# Reshaping a minibinder against a YdhG-like domain-containing protein

The target is a YdhG-like domain-containing protein: MATSKSGAGFTAEERAAMKEHAQELKTAARRGKTTKADGEADVLAKIAELDEPDRGIATRIHEIVKSAAPDLTPKTWYGMPGWAKDGKIVCFFQPAAKFKARYGTLGFNDIATLDDGQMWPTAFAVTELTPATEARITELVKKAV

The starting binder has 63 residues: QSLEEILDIFMDAFDYYAEQGDLEGLERIKERAAEVLAKRLDPEEAEDLAWFFRRYIEEFKAR

Predicted complex (target, then binder):
Amino acid sequence: MATSKSGAGFTAEERAAMKEHAQELKTAARRGKTTKADGEADVLAKIAELDEPDRGIATRIHEIVKSAAPDLTPKTWYGMPGWAKDGKIVCFFQPAAKFKARYGTLGFNDIATLDDGQMWPTAFAVTELTPATEARITELVKKAV
Amino acid sequence: QSLEEILDIFMDAFDYYAEQGDLEGLERIKERAAEVLAKRLDPEEAEDLAWFFRRYIEEFKAR
């Protein structure tokens, strides 16, 4: 199990994520259009709340996405760092501790163009960033946009 | 009813059917939530919320 979900129902972490998303919708409505600067500030604030190693991993992934796919707009998504194209999340980072998971997850949504034959991965467990792992994330992000 | 109240009601309904082990009930609640949210939210916002409920059902199925 990726979470402590031994019984039925939404976990406390999942309910908190939904409440954060409801707040994200309120903020977007009040603010109007989300600029890259507003979105980056929101993402960096959420990253700053994380404990290590999640914080370091999320920080580095943000830097990689910013460099590899500069046209994406940072945007929080259910309280997670996310990166959007035309308001739609292309990829996101689910921190391990915040969601009581064994590992962080770098996930890619439907609009990410990772197509490769008849089957390709869309979610990756991340426990540590090495130069090899960072290079892999860079290639994935470039391909996804 | 506020959006938070509506989401709480749907999350409580998901918990009920999940506790019963009722996958068909979960699928019906997902479809109902999509209908209700589509009337209140623009399509992008509704899709973001639909993603959340879809992920829940996929995790339930994986058990």

The site includes a target loop around F10, a helix carrying R15, M18, H21 and L25, and a patch with W77, Y78 and K88. The binder faces it with helices 1 and 3. All structures and binding changes here come from a model's predictions, not from measurement.

## 1. L7G/D15N

In helix 1, L7 rests on target M18, while D15 pairs with target R15 and hydrogen-bonds to the target's F10 backbone. The variant is predicted to associate far less readily than the starting design, and has no reliable placement. Glycine removes packing and asparagine removes a charge, so either could be responsible.

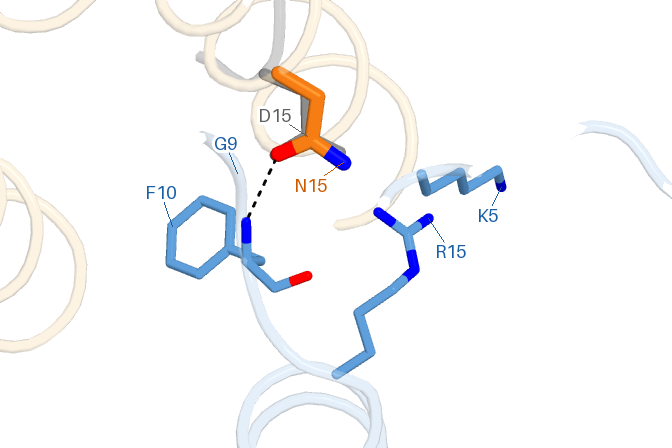
D15N beside target G9, F10 and R15, with the old side chain gray, the new one orange and target residues blue. In every panel, a dashed line is a polar contact in that particular model; a bond that most other predictions lack is treated as absent in the text.

## 2. E19R/R63Q

E19 in helix 1 grazes target A8, and the terminal R63 grazes target K5, G7 and A8. Bearing both replacements, the binder is predicted to bind more strongly, and it becomes the working design. R19 stays peripheral, while Q63 and Y56 settle against target K5. Removing a positive charge near that lysine may help.

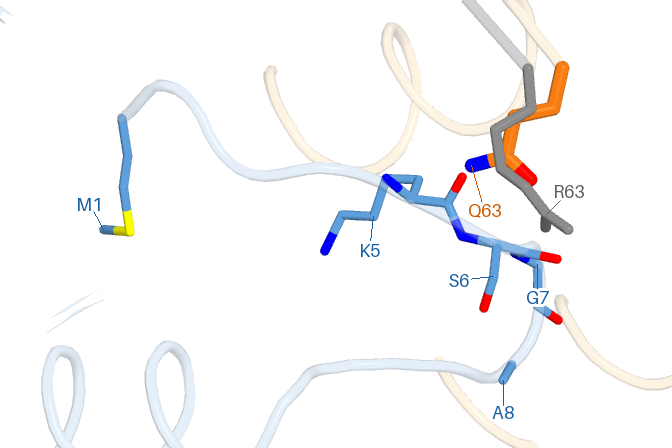
R63Q near target K5, G7 and A8.

## 3. A18L/R55W

A18 in helix 1 skims target G7, and R55 in helix 3 lies against target M1, hydrogen-bonding to its backbone. The variant shows far poorer predicted binding. No dependable complex emerges, so contacts cannot tell whether added bulk or the missing arginine matters.

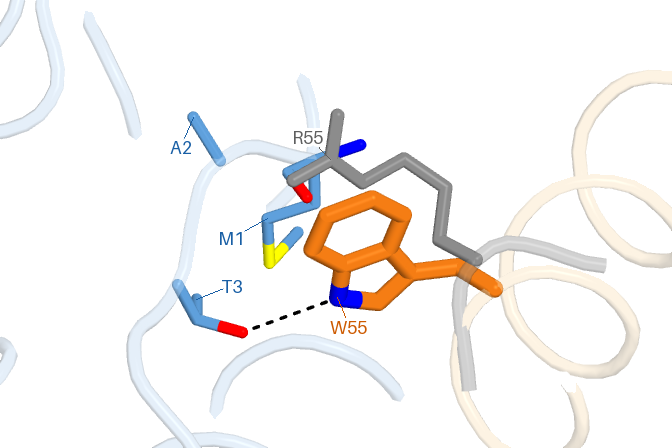
R55W near target M1, A2 and T3.

## 4. M11I/L49M

M11 in helix 1 nestles among target F10, R15 and M18, and L49 in helix 3 meets target M18 and H21. The computed effect is about neutral, and the working design stays. I11 loses target F10, while M49 trades target M18 for L25 and a backbone hydrogen bond with Y78. Gains and losses may cancel.

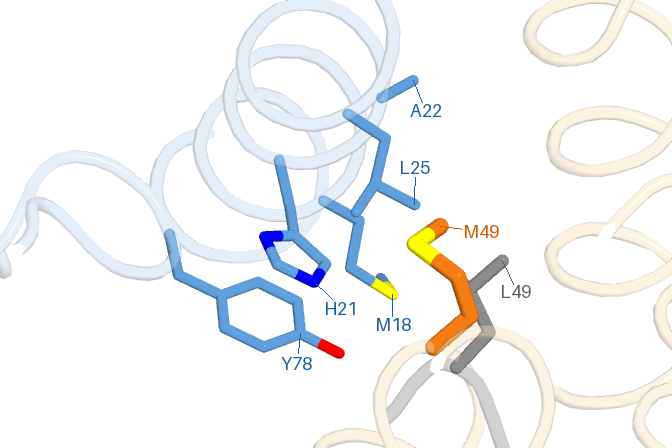
L49M among target M18, H21, L25 and Y78.

## 5. D22S/E44D

The loop residue D22 has no lasting target contact, and E44 in helix 3 leans on target K88. This design is expected to associate more readily and is carried forward. S22 stays clear, D44 adds a salt bridge to target K88, and D48 gains a hydrogen bond to target W77. The shorter acid may position its charge better.

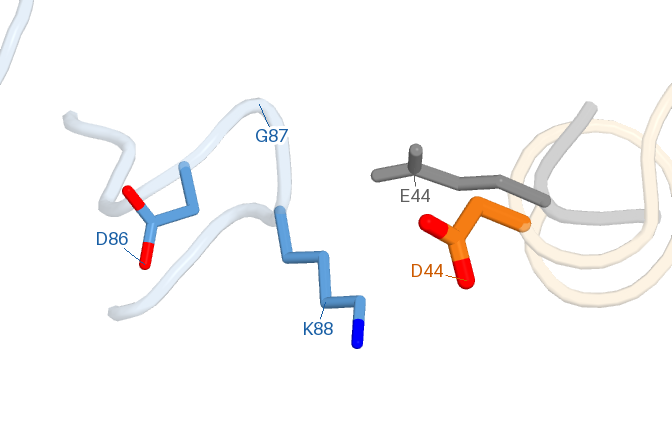
E44D beside target D86, G87 and K88.

## 6. M11I/F52Y

M11 touches target F10, R15 and M18, and F52 in helix 3 sits among target F10, E14, M18 and Y78. With these replacements, modelled binding is far weaker. Y52 adds target A17, but I11 loses target F10 and a backbone hydrogen bond to R15. Binder L7 and L49 also leave target M18, suggesting a looser hydrophobic center.

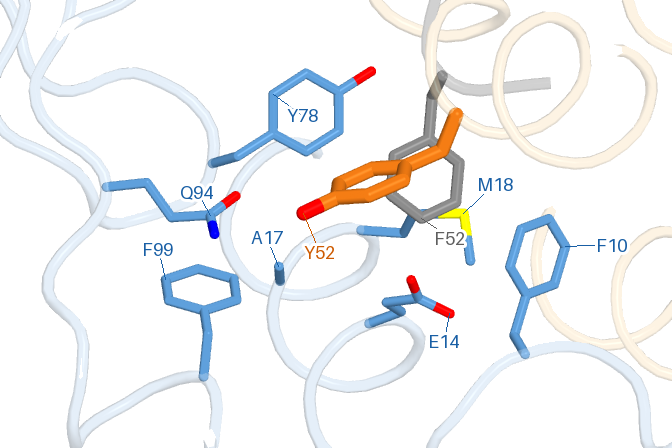
F52Y among target F10, A17, M18 and Y78.

## 7. D15R/F52Y

D15 engages target G9, F10 and R15, while F52 lies between target F10 and Y78. The variant shows poorer computed binding. Y52 again reaches target A17, but the new arginine only brushes target A8 and G9. Losing the aspartate's salt bridge and hydrogen bond is the likely cost.

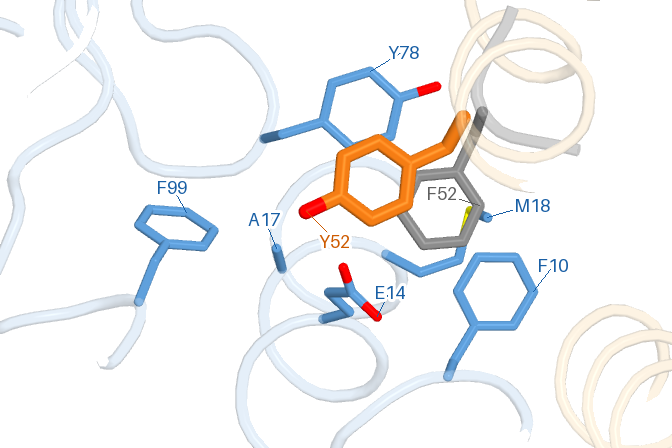
F52Y with target F10, E14, A17 and M18.

## 8. W51Y/R55N

In helix 3, W51 lies against target W77 and Y78, and R55 now has no steady partner. The pair is predicted to be unfavorable. Y51 keeps no stable contact, and N55 only skims target M1 and T3. The smaller ring probably cannot span the aromatic patch as tryptophan does.

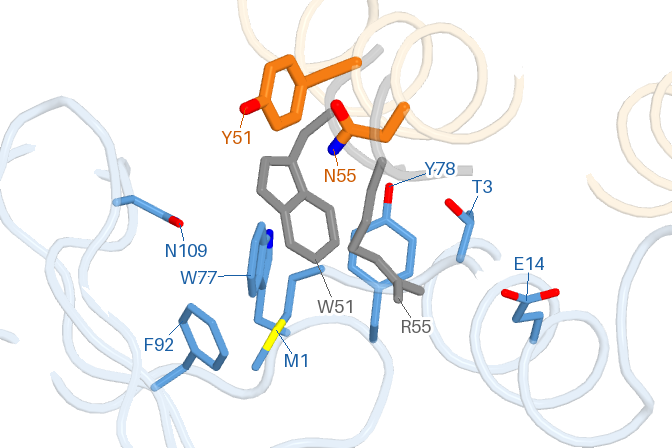
W51Y/R55N near target M1, T3, W77 and Y78.

## 9. R19D/R55I

R19 grazes target A8, and R55 holds no lasting contact. The variant is predicted to associate far less readily than the working design. Neither new residue makes firm contact, while W51 loses target Y78 and Y56 loses target K5. The local contacts explain little, though the shift toward negative charge might contribute.

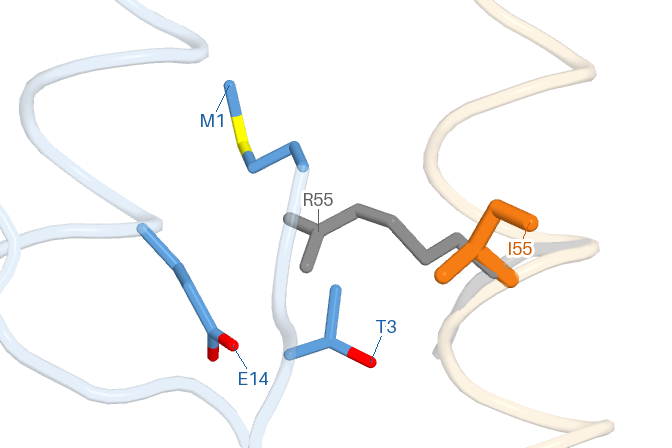
R55I near target M1, T3 and E14.

## 10. L3M/Q63Y

At the binder's two ends, L3 rests on target L25 and Q63 now only brushes target K5 and S6. Bearing both replacements, the binder has about the same predicted strength and is not adopted. Y63 meets both target residues and hydrogen-bonds to the S6 backbone, perhaps offsetting M3's lighter touch on target L25.

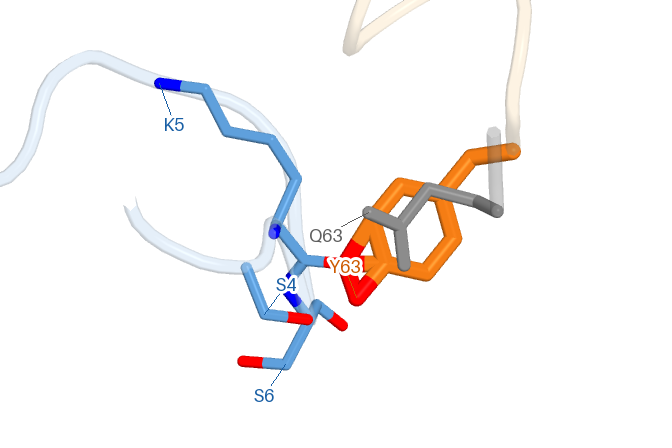
Q63Y beside target S4, K5 and S6.

## 11. D48V/W51V

In helix 3, D48 hydrogen-bonds to target W77 and has a backbone hydrogen bond with Y78, and W51 covers both rings. The variant shows far poorer modelled binding, with no reliable docking. Valine offers neither a polar tip nor a broad ring, which probably leaves this patch unanchored.

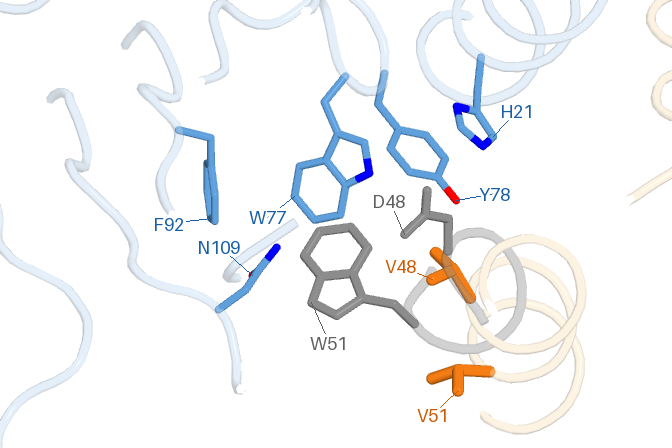
D48V/W51V facing target H21, W77, Y78 and F92.

## 12. L49M/Q63R

L49 meets target M18 and H21, and Q63 grazes target K5 and S6. The computed effect is strongly unfavorable. M49 adds target A22 and L25, but R63 returns a positive charge beside target K5, which binder Y56 no longer touches. Repulsion would fit design 2, although methionine's part is not isolated.

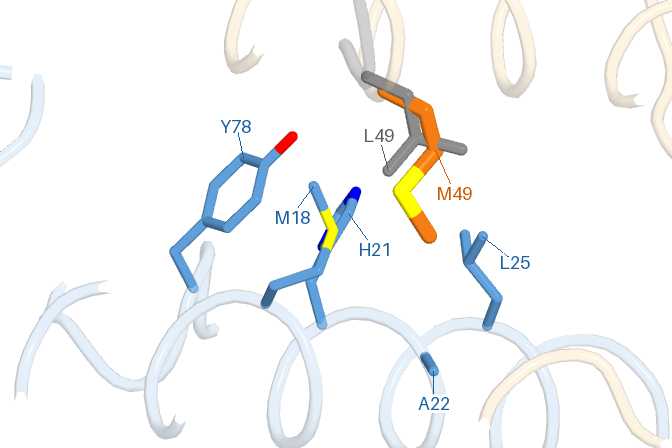
L49M with target M18, H21, A22 and L25.

## 13. M11I/D44E

M11 contacts target F10, R15 and M18, and D44 pairs with target K88. This design is expected to associate far less readily. I11 loses target F10 and the backbone bond to R15, while E44 touches target K88 without a salt bridge. Both losses plausibly count.

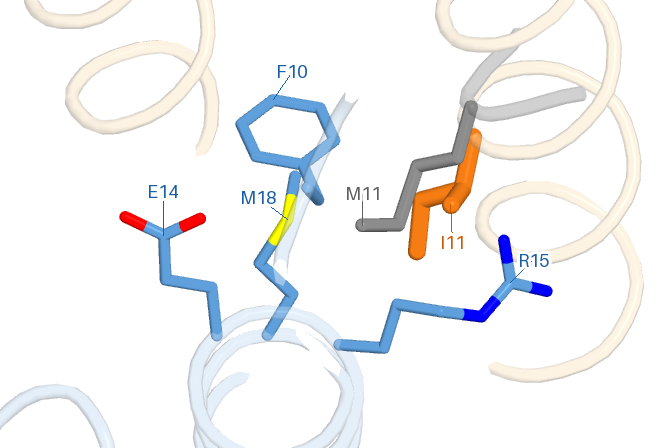
M11I among target F10, R15 and M18.

## 14. L49R/Q63H

L49 lies on target M18 and H21, and Q63 sits lightly by target K5 and S6. Carrying these replacements, the binder is predicted to bind far less strongly and cannot be placed with confidence. Burying a charge against the target helix is a likely penalty, though histidine may contribute.

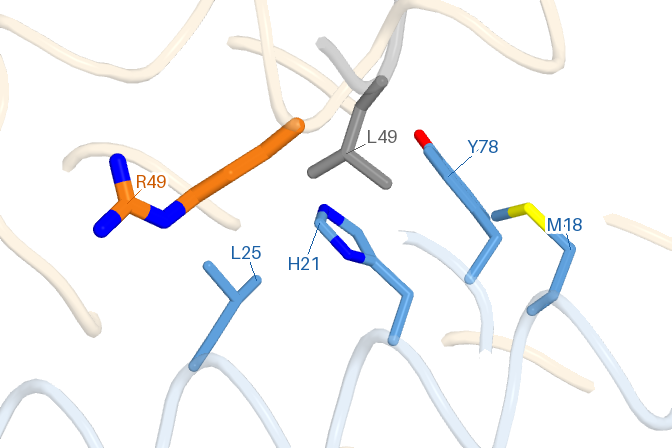
L49R near target M18, H21 and L25.

## 15. E4R/E45D

E4 in helix 1 skims target A22, and E45 in helix 3 rests on target L25. The variant shows far poorer predicted binding. D45 keeps its contact, and R4 lies against target K19. Neighboring positive charges may repel, but the contacts do not clearly explain so large a drop.

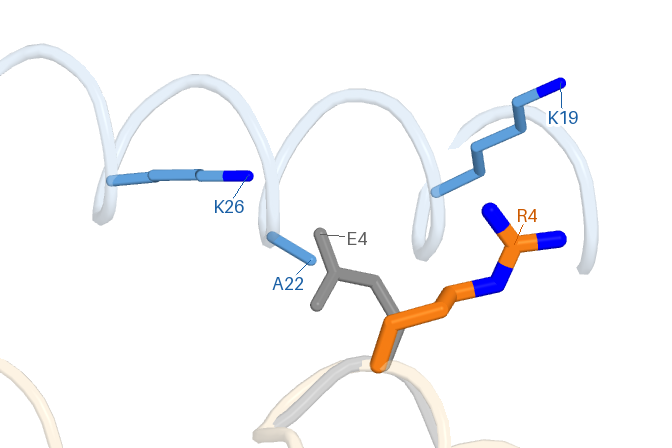
E4R near target K19, A22 and K26.

## 16. M11I/E35K

M11 fits against target F10, R15 and M18, while E35 in helix 2 has no steady contact. The pair is modelled as strongly unfavorable. K35 stays off the target, and I11 again loses target F10. Branched isoleucine seems to lack methionine's reach, a cost that L49M may have masked in design 4.

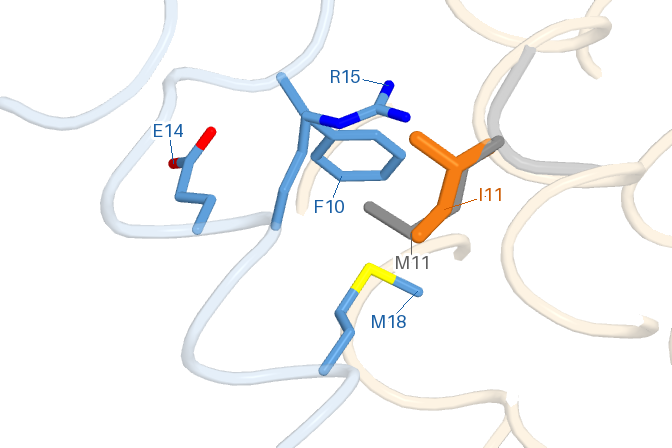
M11I beside target F10, E14, R15 and M18.

## 17. A50L/F52Y

In helix 3, A50 has no lasting contact, and F52 touches target F10, E14, M18 and Y78. The variant is predicted to associate far more readily and becomes the working design. Y52 exchanges target F10 for A17, L50 brushes target Y78, and binder D8 and M11 gain contacts with target K19.

Leucine may adjust how the helix sits so that tyrosine fits, or the partner replacements in designs 6 and 7 may have hidden a benefit of tyrosine. Neither is tested alone.

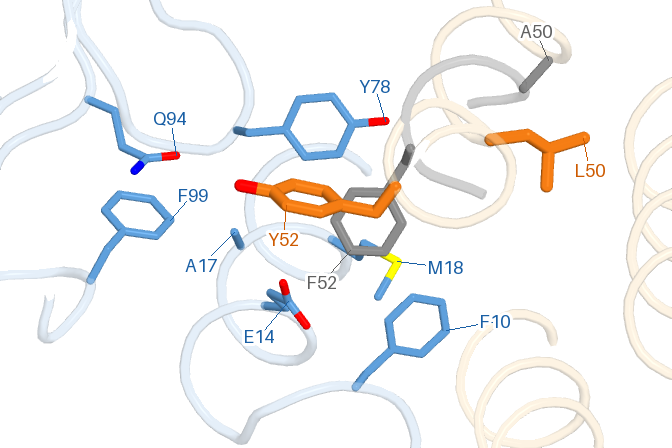
A50L/F52Y among target E14, A17, M18 and Y78.

## 18. D8K/D48Y

D8 in helix 1 forms salt bridges with target R15 and K19, and D48 hydrogen-bonds to target H21 and W77. With both replaced, computed binding is far weaker, and no trustworthy complex results. Lysine probably repels the basic pair, while tyrosine may be too large for the aspartate's niche.

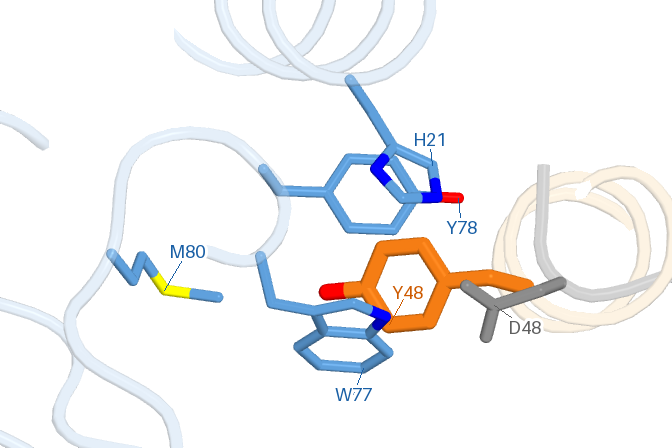
D48Y laid onto the earlier design's pose, near target H21, W77 and Y78.

## 19. D48T/L49K

D48 bonds to target H21 and W77, and L49 now rests on target H21 and L25. The variant shows far poorer predicted binding, and its placement is uncertain. Threonine probably cannot reproduce the aspartate's bonds, and lysine brings charge to a largely nonpolar contact.

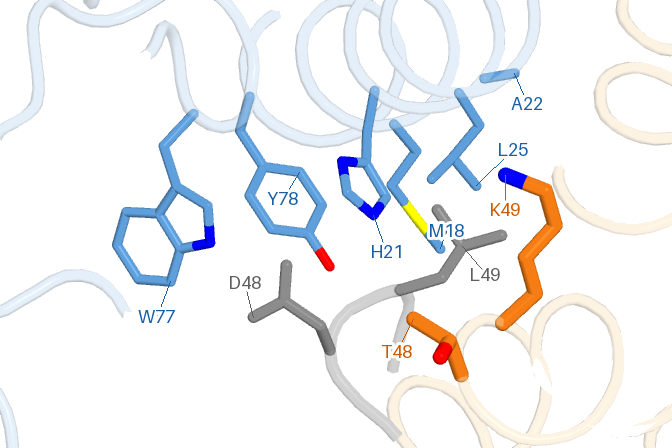
D48T/L49K facing target H21, L25, W77 and Y78.

## What the target wants

The best overall is design 17, predicted to bind far better than the start through a confidently modelled interface. It carries E19R/D22S/E44D/A50L/F52Y/R63Q: QSLEEILDIFMDAFDYYARQGSLEGLERIKERAAEVLAKRLDPDEAEDLLWYFRRYIEEFKAQ

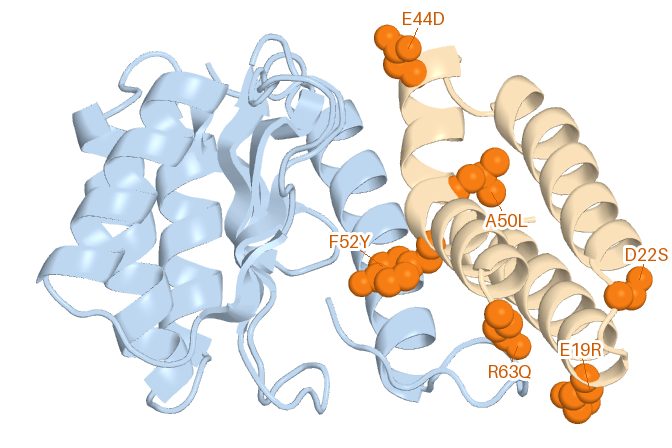
The final complex, with the target pale blue, the binder pale orange and side chains that differ from the start as orange spheres.

The predictions favor a hydrophobic center on the binder: a long, flexible M11 reaching target F10 and M18, L7 and L49 along the target helix, and a broad W51 on target W77 and Y78. Y52 is favored together with L50.

Around that center, they favor acids: D8 and D15 toward target R15, D44 toward target K88, and D48 toward target H21 and W77. Position 63 does best uncharged beside target K5.

Because replacements come in pairs, each preference is an inference. With that limit, the predictions argue against positive charge at binder positions 4, 8, 15, 49 and 63, against smaller side chains at 7 and 51, and usually against isoleucine at 11. They also favor keeping R55, despite its lack of a steady contact.